Designing a minibinder for peptide deformylase

The surface that the binder covers on this peptide deformylase from Spirochaetota consists mostly of loops, with a few helix and strand residues alongside. It mixes charged, polar and hydrophobic side chains.

The target sequence is: MKIYKLGEEVLREKAEPVAEVTDEIRKLTDDMFEAMIAADGVGLAGPQVGRPIRLFVVIADDNVRRVFINPQIIATSEELSDYDEGCLSIPGVWESIKRPAKVTVQALNENGKPFTLEADGLLARVIQHEYDHLDGILFIDRGDSEFAEKTKEQFKKREERAVKKHAEKEAKERSIAAKIAAKGAKKTAKENP

The starting design, a helical minibinder of 90 residues, is: SMAEAMLRELRRRLREFRRLLREVRGSERLRRYYERKRAMFRRMVEEFEELVEHPETIEREELRRRLGRAMMKIQTSIILIRVAIRDLNQ

All structures and binding effects here are computed predictions, not experimental findings. Each mutant is made from the current lead, the best design so far, and compared with it. The first lead is the starting design, which cannot be placed reliably on the target.

Is R82L, in the binder's third helix, predicted to be a gain-of-affinity replacement? No, it reduces predicted affinity and is dropped. A positive side chain becomes a shorter, hydrophobic one, but neither design has a dependable position on the target, so contacts cannot explain the loss.

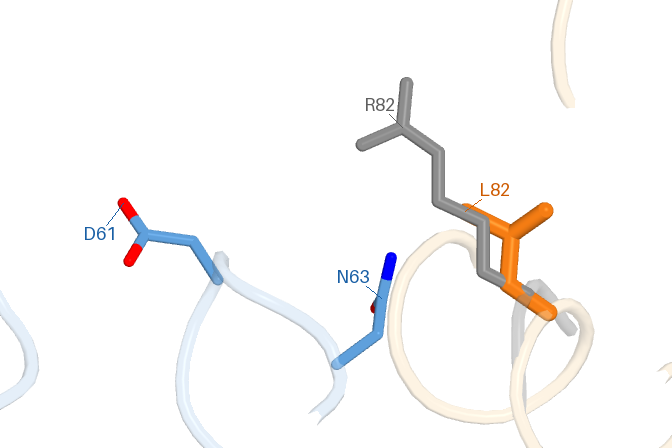
R82L is shown with target Asp61 and Asn63, with the old side chain gray, the new one orange and the target's residues blue. Only one of the repeated predictions is pictured each time, with dashes for its possible hydrogen bonds; the discussion ignores those that don't recur across predictions.

Do L80I and D87I, both in the third helix, give the target a stronger predicted partner? No, a weaker one is expected. One moves a hydrophobic branch closer to the backbone, and the other removes a negative charge. Placement is uncertain before and after, neither replacement can be blamed alone, and both are discarded.

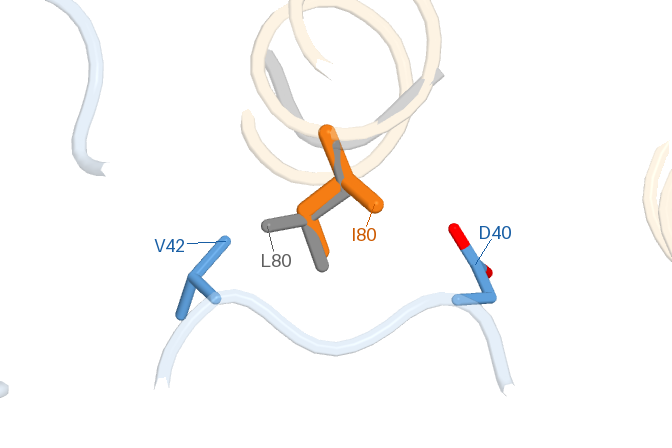
L80I is shown with target Asp40 and Val42, with the old binder laid onto the mutant's pose.

Is modelled binding gained or reduced with K37A, in the second helix? It is reduced. Alanine removes lysine's charge and most of its length, but there are still no trustworthy contacts to interpret. The starting design stays.

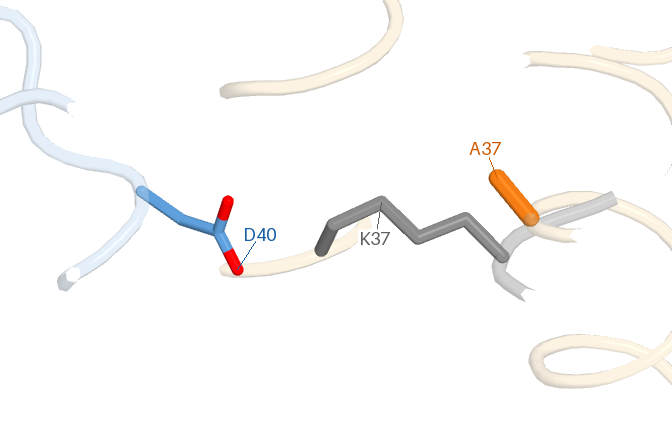
K37A is shown with target Asp40.

Do I79Q and D87E, in the third helix, confer improved recognition of the target? No, predicted recognition worsens. A hydrophobic side chain turns polar and an acidic one lengthens. The binding arrangement remains unresolved, leaving the cause unknown, and neither replacement is kept.

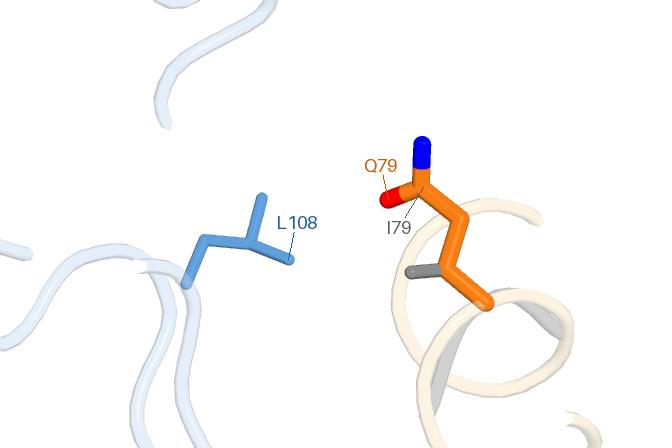
I79Q is shown with target Leu108, with the old binder laid onto the mutant's pose.

Are R25E, in a loop, and Y33R, in the second helix, a gain-of-affinity pair? Yes, predicted affinity improves greatly, and this mutant becomes the current lead. The binder now takes a well-defined position. Its Arg33 forms a salt bridge with target Asp40 and a hydrogen bond to the backbone of target Ile37, while its Glu25 has no lasting contact with the target. Arginine's broad, positive tip can engage a carboxylate and a backbone carbonyl at once, which makes Y33R the likelier cause, although the pairing leaves that unproven.

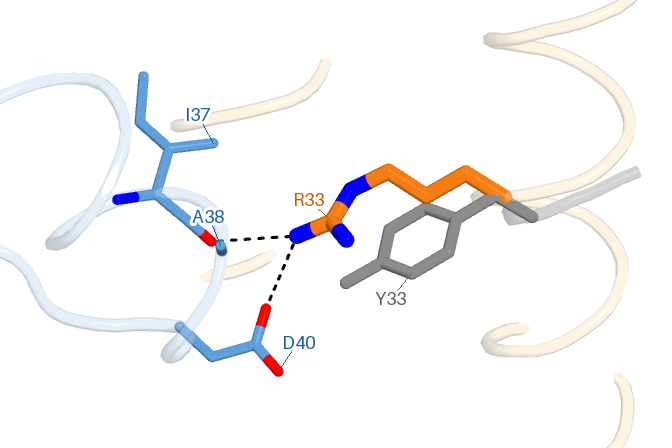
Y33R is shown with target Ile37, Ala38 and Asp40.

Would K37Y, in the second helix, and T76Y, in the third, give the target a stronger partner than the current lead? No, a far weaker one is predicted, and both are dropped. In the lead, binder Lys37 forms a salt bridge with target Asp40, and binder Thr76 rests against target Val42. The mutant can no longer be placed reliably. Losing the charge pair, crowding Val42 with a bulky ring, or both could be responsible.

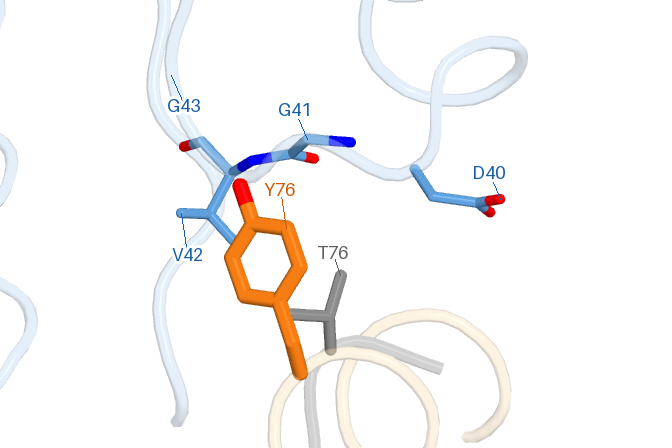
T76Y is shown with target Asp40, Gly41, Val42 and Gly43, with the mutant laid onto the earlier design's pose.

Is binding gained or reduced with R33Y and, in the third helix, S77A? Computed binding is greatly reduced, so the lead stands. Binder Tyr33 hydrogen-bonds to target Asp40 but lacks arginine's salt bridge and its bond to the target Ile37 backbone. Binder position 77 has no persistent target contact either way. Elsewhere, binder Arg86 loses touch with target Asn63, while binder Arg69 gains a salt bridge with target Asp84. Losing Arg33 is the most plausible cause, though S77A may contribute.

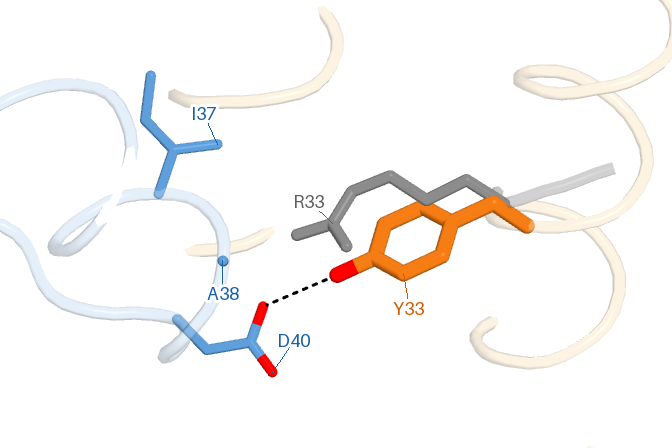
R33Y is shown with target Ile37, Ala38 and Asp40.

Do R65H and I79L, in the third helix, improve recognition of the target? No, predicted recognition worsens sharply, and neither is retained. In the lead, binder Arg65 only grazes target Asp84, whereas binder Ile79 nestles against target Ile59, Ala60 and Asp61. The mutant has no dependable placement. Leucine is hydrophobic like isoleucine but branches differently, so this target loop may be sensitive to shape, although the histidine's effect cannot be separated out.

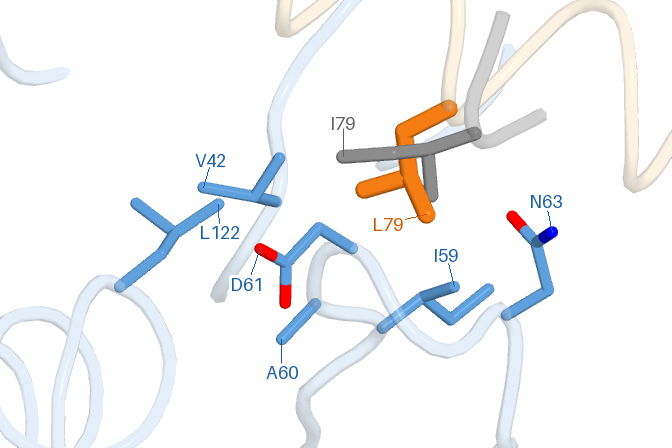
I79L is shown with target residues including Ile59, Ala60, Asp61 and Asn63.

Is M72N, in the third helix, a gain-of-affinity replacement? Yes, computed affinity improves, making this the current lead. Binder Met72 has no consistent target contact, while Asn72 lightly brushes target Tyr83 and Asp84. Binder Arg69 also gains a salt bridge with Asp84. Here the gain belongs to a single replacement. A small polar amide may suit this acidic neighbourhood better than a long hydrophobic chain, and may help Arg69 settle into place.

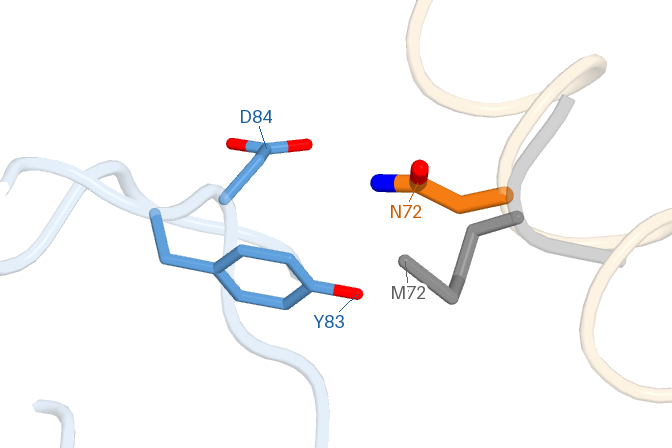
M72N is shown with target Tyr83 and Asp84.

Do G68Q and R82K, in the third helix, offer the target a stronger partner? Yes, a stronger one is predicted, and both pass into the current lead. Binder position 68 makes no sustained target contact before or after, and binder Lys82 lies against target Asn63 as the arginine does. Binder Lys73 newly leans on target Trp94. The benefit may therefore come from an indirect adjustment in fit, but it cannot be assigned to either replacement.

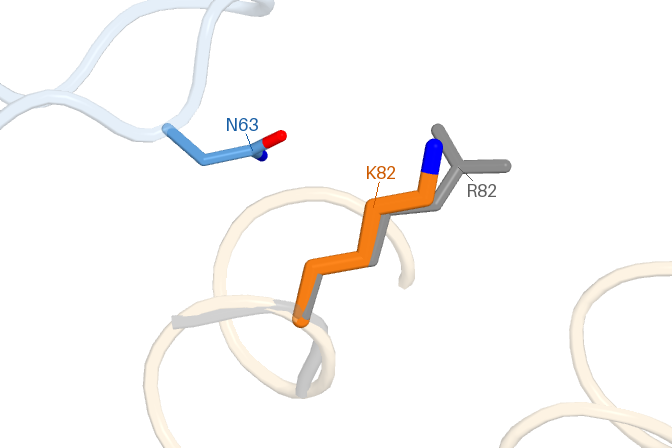
R82K is shown with target Asn63.

Is binding gained or reduced with R33K and, in the third helix, Q75T? Predicted binding is reduced, and the mutant is set aside. The lead's Arg33 hydrogen-bonds to the backbone of target Ile37 and Ala38, presses against Ala38 and pairs with target Asp40. Lys33 only skims these residues. Binder Thr75 also loses glutamine's faint contact with target Asp61. Since lysine is still positive, arginine's reach and hydrogen-bonding geometry probably matter, though Q75T may share the blame.

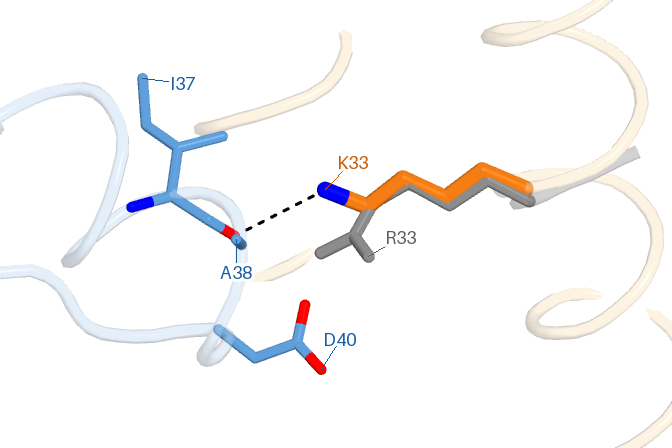
R33K is shown with target Ile37, Ala38 and Asp40.

Do N72L and K82R confer improved recognition? No, modelled recognition becomes far worse, and the lead is unchanged. Binder position 72 trades light contact with target Tyr83 and Asp84 for light contact with target Asp84 and Leu122, while binder position 82 stays against target Asn63. A hydrophobic side chain may sit poorly near the aspartate, but these small shifts do not explain so large a loss, and K82R may contribute.

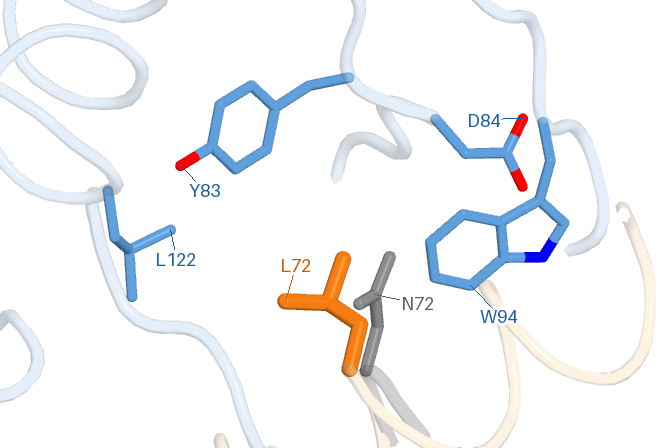
N72L is shown with target Tyr83, Asp84, Trp94 and Leu122.

Is N72F with K82R a gain-of-affinity combination? No, it lowers expected affinity and is not kept. Binder Phe72 gives up the light contacts with target Tyr83 and Asp84 and just reaches target Val42 and Leu122. Binder Arg82 still meets target Asn63. This mutant differs from the previous one only at position 72, so phenylalanine appears less costly than leucine, and bulk alone cannot be the explanation.

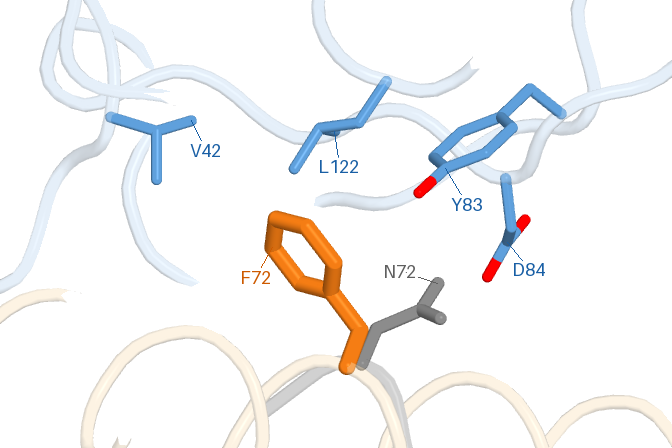
N72F is shown with target Val42, Tyr83, Asp84 and Leu122.

Would K73P and K82R, in the third helix, give the target a stronger partner? No, a much weaker one is predicted, and both are discarded. Binder Pro73 loses lysine's contact with target Trp94, while binder Arg82 remains against target Asn63. Binder Asn72 gains a hydrogen bond to the backbone of target Asp84, which does not compensate. Proline lacks the backbone hydrogen that a helix relies on, so it may distort this one, although its effect is not isolated from K82R.

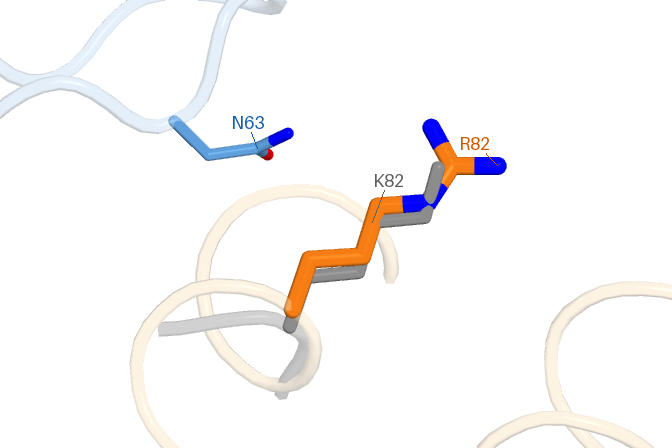
K82R is shown with target Asn63.

Is binding gained or reduced with R69L and I79M, in the third helix? Modelled binding is greatly reduced, and the lead stays. Its Arg69 pairs with target Asp84 and lies against target Trp94. Its Ile79 fits against target Ile59, Ala60 and Asp61, with a backbone hydrogen bond to target Asn63. The mutant's position becomes uncertain. Leucine cannot form the salt bridge, and flexible methionine may fit the loop less well, so either could be responsible.

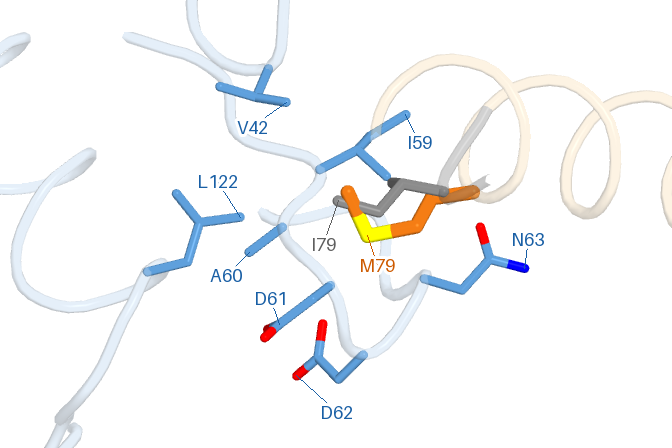
I79M is shown with target residues including Ile59, Ala60, Asp61 and Asn63.

Do R33Y and K82R improve recognition of the target? No, predicted recognition worsens greatly, and neither is adopted. Binder Tyr33 offers only a hydrogen bond to target Asp40 in place of arginine's network with target Ile37, Ala38 and Asp40. Binder Arg82 keeps the contact with target Asn63, but binder Lys73 parts from target Trp94. This again suggests that Arg33 matters, though it is never replaced alone.

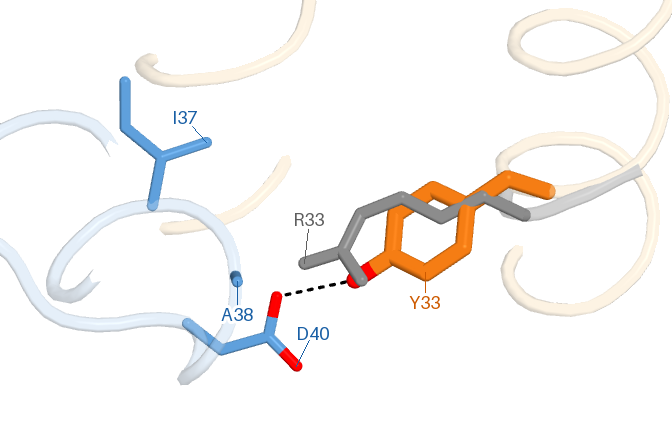
R33Y is shown with target Ile37, Ala38 and Asp40.

The best design overall carries R25E, Y33R, G68Q, M72N and R82K. Its interface is modelled with confidence, and it is predicted to bind far better than the start. Its sequence is: SMAEAMLRELRRRLREFRRLLREVEGSERLRRRYERKRAMFRRMVEEFEELVEHPETIEREELRRRLQRAMNKIQTSIILIKVAIRDLNQ

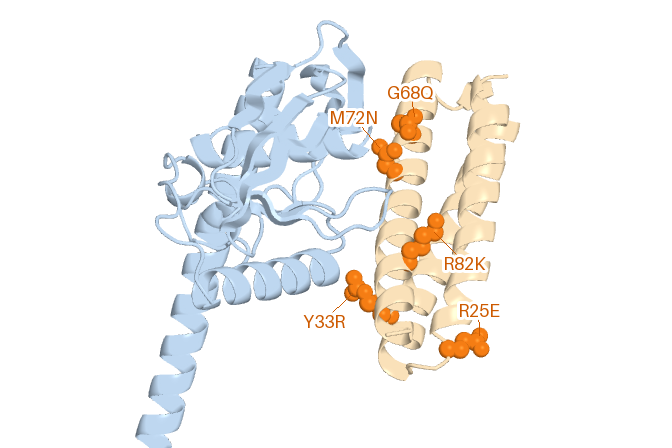
The whole final complex is shown with the target pale blue, the binder pale orange and the side chains that differ from the start as orange spheres.

The predictions favor a binder that meets this target's aspartates with positive side chains. On the second helix, that means arginine at position 33, engaging target Asp40 and the backbone of Ile37 and Ala38, with binder Lys37 also pairing with Asp40. On the third helix, it means Arg69 for target Asp84 and Trp94, Lys73 against that same tryptophan, and a small polar asparagine at position 72.

Further along, the favored design has a hydrophobic patch: binder Ile79 against target Ile59 to Asp61, binder Leu80 against target Ile37 and Asp40, and binder Val83 against target Ile59 and Asn63. Binder Lys82 and Arg86 also meet Asn63, and binder Asp87 pairs with target Arg65, although several of these roles rest on modelled contacts alone. With the caution that most replacements come in pairs, the predictions advise against tyrosine or lysine at binder position 33, losing the charge at 37 or 69, hydrophobic side chains at 72, proline at 73, a bulky ring at 76, and exchanging the isoleucine at 79.